Mutations in a minibinder against a bacterial pseudouridine synthase

The target is a pseudouridine synthase from bacteria.

Target sequence: MNDSLLRINRYLALCGLGSRRECESIVLEGRVAVNGTQVETLSFKVDREKDSVSVNGTKVKPSEEHLYIMLNKPPGYVVSRDGEGLKSVYELLTGQPKNLAYAGRLDTASEGLLLFSTNGEFINRLTHPRYGFSKIYLVTVDSPLSEAARQTFRRGIRLEEGMTLPAQIEAIAPGGTQYRIILHEGKNRQIRRMMEALGVKVLRIRRVAYGNLTLGNLKSGLFRHLTENELRKLKRDLKLPLI

Starting binder sequence: MRYEGMSDEELYEEARRKIIEISQLYYDILELLEKIPNKEIARRIRRIIKSINDIAKLIFFGGPRLGISDEEAIEIFERFLEKLRRIREEVEGR

Computed backbone of the complex, before any changes:
């Protein structure tokens, strides 16, 4: 297939206008012109080297660089493009292209480190179980866990999907109700279900690290781009091209 | 060999079962060691099983970055399980 020819919805997605499905709507609404001629069919193919594409009269072109973004997700935001009747994390990514994809999810009530990228391969590998990136959480519960309960957490707890992987848990202060937890998987509501099995209620979950990435000084609700150093290290760990 | 023909997903799930089994056996032995009168023997065994458990976790969670395949991991974990089972039997006999 000719590498310079792209379906119109894919071309628009590379321009940062949204997901491929969102870009389908843009085309079908008649907002797209190619070389001055309106396009309303999804079968139209664009030559990225020769064609001029505009949306609502404004020329667009594909970005030459991928983006890699870290968000400190506040509670109450859903990890979804459409919000599902709630506030979407995408409302927090002000000024950013619409074609960012999230890497994994956090529950609506959970907080902390959430990654986004325009690089689909990066997203796929970052979330793939085989890469086993550690995730570090600060978790507050309603009553202290006994040492026996903490050992049960570390050993593994049977959930509907099966036994959880070995994990780490340490109290931040002796006798307290705050814990630092390290997991290498992310089953649906996993920390909440594990704590429920141990007889305590989770009051707060905040993911503070993902692999070698940490939130640092990034305030709740704000985002930043990954540094060159952070990105280089991640790409090396993911076996991706460094450039 | 015995894993020939398995998909990548099947190999991962087998390795996952093994690391869970290693972890459970490690903690089972720790509990048994609390009951051993000879504290020096218990201390020595605790160091050995901790090393096995730590290495197993390094292999499973760090394997792709270390260049260790799921097949290689499974073979190593089977040897670890055999050793841990023998240690448990030895500890139970004390």
């Amino acid at each position: 297939m000719n590498d310079s020819l792209l379906r119109i919805n894919r071309y628009l997605a590379l321009c940062g206008l949204g997901s491929r499905r969102e870009c389908e709507s843009i085309v079908l609404e008649g907002r797209v012109a190619v070389n001055g001629t309106q396009v309303e069919t999804l079968s139209f193919k664009v030559d990225r080297e020769k064609d001029s594409v505009s949306v609502n009269g404004t020329k667009v072109k594909p970005s030459e660089e991928h983006l890699y973004i870290m968000l400190n997700k506040p509670p109450g935001y859903v990890v979804s493009r459409d919000g599902e009747g709630l506030k979407s994390v995408y409302e927090l990514l002000t000024g950013q292209p619409k074609n960012l994809a999230y890497a994994g999810r956090l529950d609506t009530a959970s907080e902390g480190l959430l990654l986004f990228s325009t690089n689909g391969e990066f997203i796929n590998r970052l979330t793939h179980p085989r890469y086993g990136f550690s995730k570090i959480y600060l978790v507050t519960v309603d009553s202290p866990l006994s040492e026996a309960a903490r050992q049960t957490f570390r050993r593994g707890i049977r959930l509907e999907e099966g036994m959880t992987l070995p994990a780490q848990i340490e109290a931040i202060a002796p006798g307290g109700t705050q814990y630092r937890i390290i997991l290498h998987e992310g089953k649906n509501r996993q920390i909440r279900r594990m704590m429920e099995a141990l007889g305590v209620k989770v009051l707060r979950i905040r993911r503070v690290a993902y692999g070698n990435l940490t939130l640092g000084n990034l305030k709740s609700g704000l985002f930043r781009h990954l540094t060159e150093n952070e990105l280089r290290k991640l790409k090396r760990d993911l076996k991706l091209p460094l450039i | 060999m015995r894993y020939e023909g398995m998909s990548d997903e099947e190999l991962y799930e087998e390795a996952r079962r093994k690391i869970i089994e290693i972890s459970q056996l490690y903690y089972d032995i720790l509990e048994l060691l609390e009951k051993i009168p000879n504290k020096e023997i218990a201390r020595r065994i605790r160091r050995i099983i901790k090393s096995i458990n730590d290495i197993a976790k390094l292999i499973f969670f760090g394997g792709p970055r270390l260049g260790i395949s799921d097949e290689e991991a499974i073979e190593i974990f089977e040897r670890f399980l055999e050793k841990l089972r023998r240690i448990r039997e030895e500890v139970e006999g004390r």

All structures and outcomes described here are computed rather than measured, and real binding may differ.

1. The first trial applies Ile20→Leu to the starting design, which serves as the current lead. Ile20, on binder helix 1, rests against target Met163 and Leu165. For this variant, binding to the target probably deteriorates, and the mutation is dropped. Leucine reaches the same residues, but the surrounding contacts shift. Binder Phe61 and Asp70 gain packing against target Leu165 and Arg130, respectively, while binder Asp8, Ser23 and Glu31 lose their links to target Arg130, Pro166 and Arg155. Leucine differs from isoleucine only in its branching, so this hydrophobic patch appears sensitive to shape.

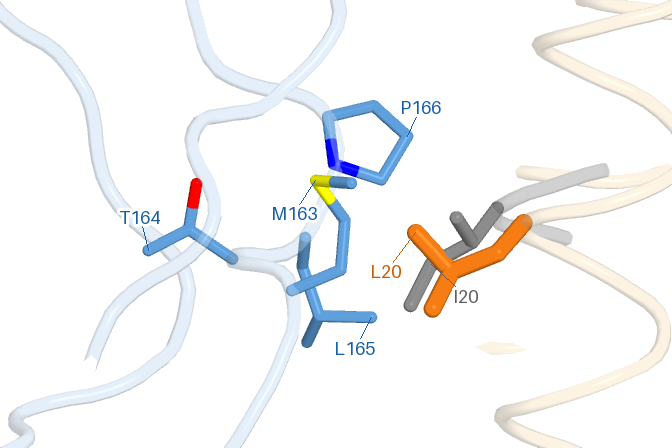
Ile20→Leu near target Met163, Leu165 and Pro166, with the old side chain in gray, the new one in orange and target residues in blue. Dashes in these pictures mark polar contacts in a single prediction; some don't hold up in repeat predictions, and the text doesn't count them.

2. Lys83→Arg changes a residue on binder helix 3 that has no stable contact with the target. The binder's predicted hold is about the same, and the current lead stands. Arginine also makes no stable contact, which probably explains why this charge-preserving exchange matters little. Elsewhere, the backbone hydrogen bond from binder Asp8 to target Arg130 disappears.

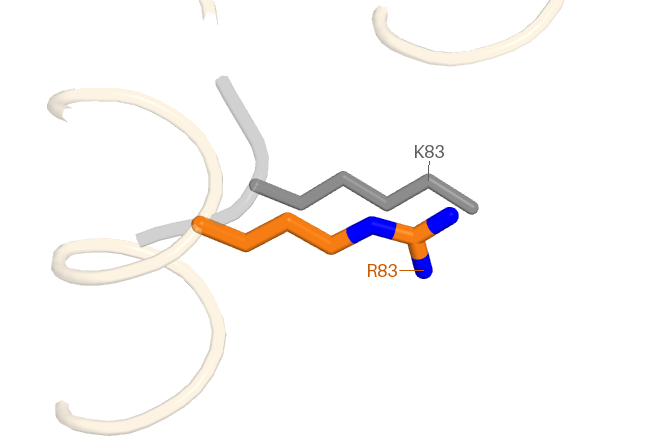
Lys83→Arg, with no target residue near enough to be shown.

3. Asp8→Glu lengthens the helix 1 residue that forms the backbone hydrogen bond to target Arg130. Predicted affinity is roughly maintained, and Asp8 stays. Glutamate makes no lasting contact with the target, which suggests that the lost bond contributes little.

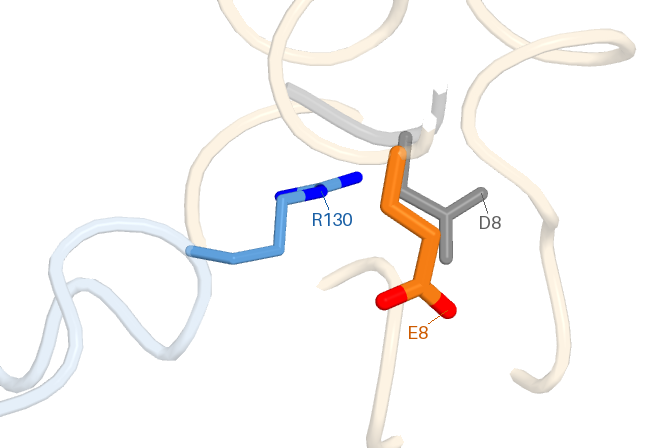
Asp8→Glu beside target Arg130.

4. Tyr27→Arg replaces a helix 1 aromatic ring that lies against target Arg154 and Arg155. Binding is predicted to deteriorate sharply, and the mutation is discarded. The variant cannot be placed reliably on the target, so its contacts are unknown. A flat ring suits the long side chains of arginines, whereas another arginine probably gives up that packing and adds charge repulsion.

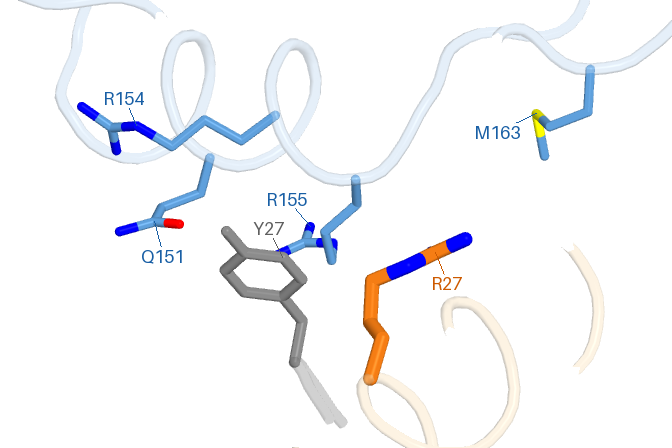
Tyr27→Arg with target Gln151, Arg154, Arg155 and Met163.

5. Phe61→Met alters a residue on binder helix 2 that packs against target His184. In this variant, the modelled hold on the target is essentially unchanged, and the current lead keeps Phe61. Methionine still touches His184. Binder Arg65 gains a backbone hydrogen bond to target Lys239, while binder Asp8 loses its bond to target Arg130. A flexible nonpolar chain apparently serves about as well as a ring here.

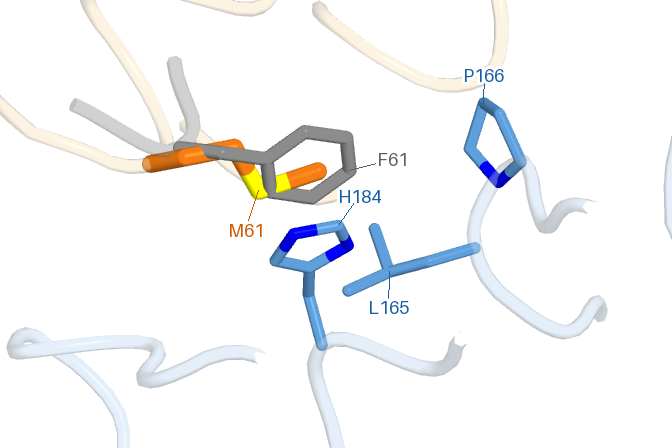
Phe61→Met with target Leu165, Pro166 and His184.

6. Pro64→Arg changes a helix 2 residue that only grazes target Arg130 and Lys239. Computed affinity stays about level, and the mutation is not adopted. The new arginine packs against target Tyr131 but brings its positive charge close to target Arg130, so the added contact and the repulsion may cancel. The hydrogen bond from binder Asp8 is again absent.

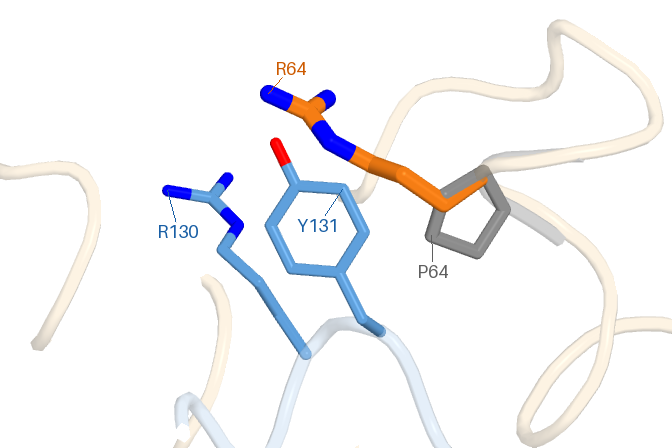
Pro64→Arg beside target Arg130 and Tyr131.

7. Ile22→Val shortens a helix 1 side chain that makes no persistent contact with the target. For this variant, binding is predicted to improve, and it becomes the current lead. Valine does not engage the target either, and the only change in contacts is the loss of the bond between binder Asp8 and target Arg130. The contacts do not explain the gain.

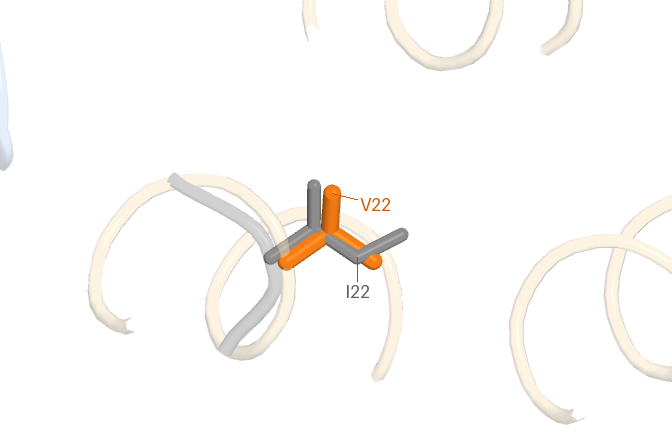
Ile22→Val, with no target residue within drawing range.

8. Arg16→Asn replaces a helix 1 residue that hydrogen-bonds to the backbone of target Met163, lies against Leu165 and forms a salt bridge with Glu185, although it also sits near the like charge of target Lys187. The predicted hold is far weaker, and Arg16 is retained. No dependable binding arrangement emerges for the variant. Asparagine is neutral and so cannot form the salt bridge, and it is probably too short to reproduce the other interactions.

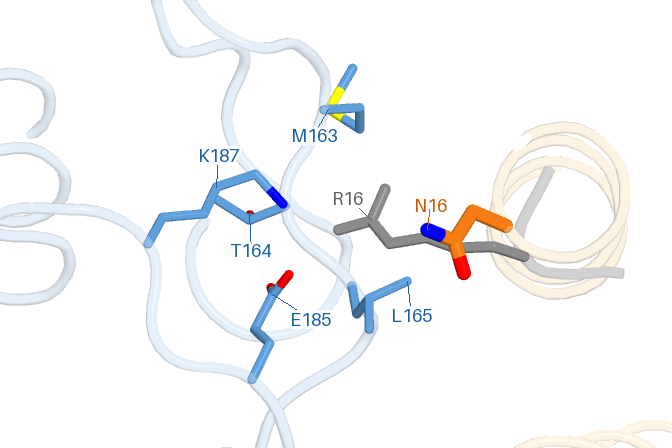
Arg16→Asn with target Met163, Leu165, Glu185 and Lys187.

9. Ile41→Glu places a negative charge at a helix 2 position with no stable target contact. Expected affinity is approximately maintained, and the current lead is unaltered. Glutamate likewise forms no lasting contact, so the change in chemistry is probably tolerated because it lies outside the interface.

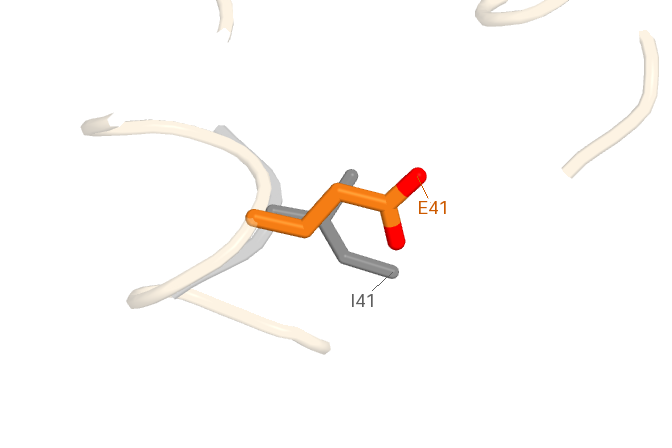
Ile41→Glu, with no target residue close enough to appear.

10. Ile20→Tyr puts an aromatic side chain at the helix 1 position that meets target Met163 and Leu165. In the prediction, binding deteriorates greatly, and Ile20 remains. The position of this variant on the target is uncertain. Tyrosine is bulkier and carries a polar hydroxyl, and it may not fit the space. Together with the leucine result, this suggests a snug site that prefers the shape of isoleucine.

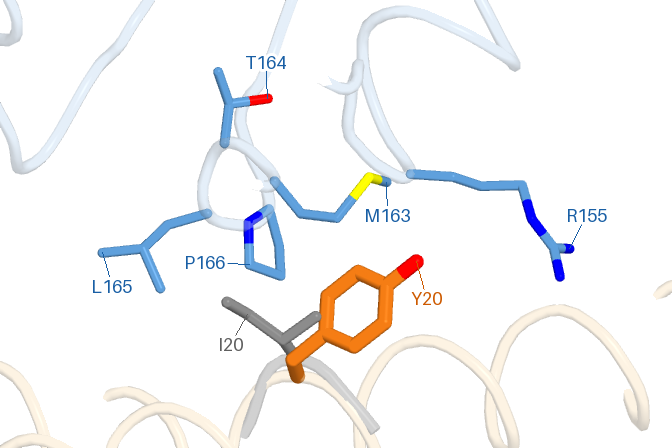
Ile20→Tyr with target Arg155, Met163, Leu165 and Pro166.

11. Tyr27→Gln substitutes a neutral amide for the helix 1 ring that rests on target Arg154 and Arg155. The binder's hold is predicted to be much weaker, and the mutation is rejected. Again, no trustworthy placement is obtained. Because uncharged glutamine fares poorly as well, repulsion alone is unlikely to explain the arginine result in trial 4. Loss of the broad aromatic surface is the more plausible shared cause.

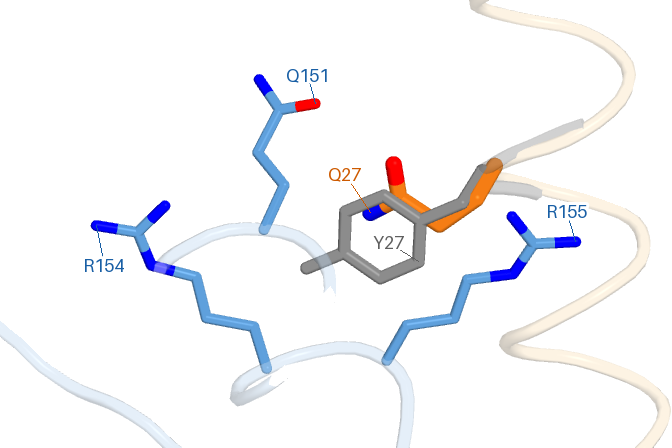
Tyr27→Gln with target Gln151, Arg154 and Arg155.

12. Tyr12→Met changes a helix 1 residue that, in the current lead, packs against target Pro129 and Arg130 and hydrogen-bonds to the Pro129 backbone. Predicted affinity worsens substantially, and Tyr12 is kept. Methionine touches target His128 and Arg130 but loses both the packing and the bond to Pro129, while binder Phe61 gains contact with target Leu165. Aromatic rings stack well on proline, and a flexible methionine probably cannot supply the same fit.

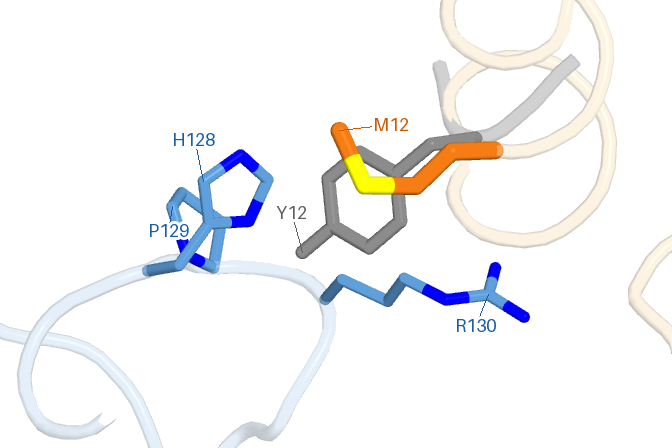
Tyr12→Met with target His128, Pro129 and Arg130.

13. Pro64→Val returns to the helix 2 position that lightly brushes target Arg130 and Lys239. Binding is expected to improve, and this variant, which also carries Val22, becomes the current lead. Valine packs against target Arg130 and Tyr131, and binder Phe61 picks up target Leu165. Unlike arginine in trial 6, valine adds packing without an adverse charge, which may account for the difference. Binder Tyr12 loses its hydrogen bond to target Pro129 despite the gain, suggesting that its ring matters more than that bond.

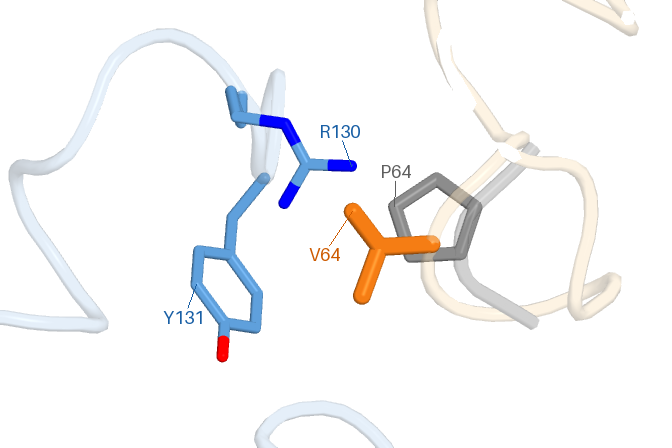
Pro64→Val beside target Arg130 and Tyr131.

14. Ser23→Asn enlarges a small polar residue on helix 1 that touches target Pro166. The modelled hold is stronger, and the mutation joins Val22 and Val64 in the current lead. Asparagine keeps the Pro166 contact and hydrogen-bonds to the backbone of target Arg154 and Arg155. Binder Lys57 also comes to rest against target Pro166. The gain probably arises because the longer amide reaches backbone groups that serine does not.

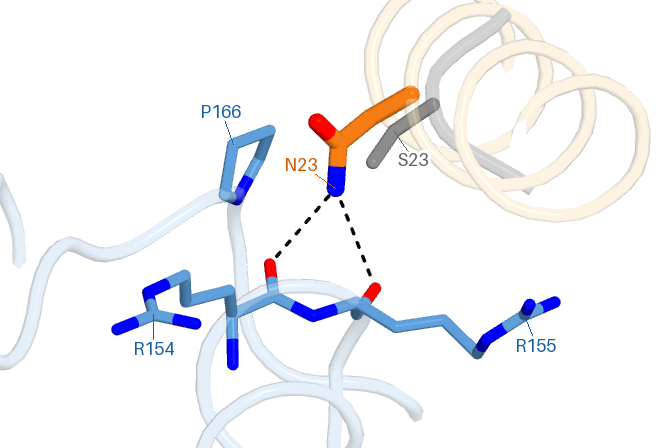
Ser23→Asn with target Arg154, Arg155 and Pro166.

15. Arg65→Lys exchanges one basic residue for another at a helix 2 position that lies against target Asp237. Computed affinity is largely maintained, and Arg65 stays. Lysine preserves the packing and forms a salt bridge with Asp237. The bridge brings no clear benefit, perhaps because water competes for charged groups at a protein surface.

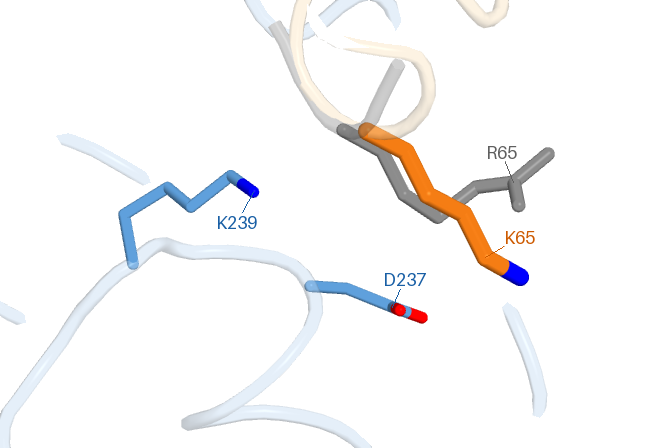
Arg65→Lys beside target Asp237 and Lys239.

The best design overall is Ile22→Val/Ser23→Asn/Pro64→Val. It is predicted to bind far better than the starting design, and its interface is modelled with confidence.

Final binder sequence: MRYEGMSDEELYEEARRKIIEVNQLYYDILELLEKIPNKEIARRIRRIIKSINDIAKLIFFGGVRLGISDEEAIEIFERFLEKLRRIREEVEGR

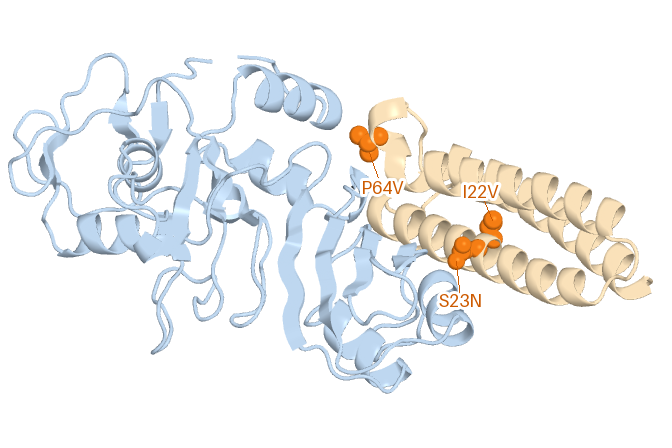
The final complex, with the target in pale blue, the binder in pale orange and the side chains that differ from the start as orange spheres.

Against this target, the predictions favor an interface carried mainly by binder helix 1. They favor tyrosine at position 12, against target Pro129 and Arg130, and at position 27, against target Gln151, Arg154 and Arg155. Between these rings, binder position 16 does best with a long, positive arginine that reaches target Glu185 and the Met163 backbone, and position 20 with isoleucine fitted to target Met163 and Leu165. At binder position 23, an asparagine that bonds to the target backbone is preferred over serine. Valine is favored at position 22, for reasons the contacts do not reveal.

On binder helix 2, the predictions favor a compact nonpolar valine at position 64, beside target Arg130 and Tyr131. They accept phenylalanine or methionine at position 61 and either arginine or lysine at position 65. In the final model, binder Phe60 also covers target Leu165, binder Asp28 and Glu31 pair with target Arg155, and binder Asp70 pairs with target Arg130, although no trial mutates these binder positions. The predictions argue against removing the rings at binder positions 12 and 27, putting a short neutral residue at 16, or changing the branching or adding bulk at 20.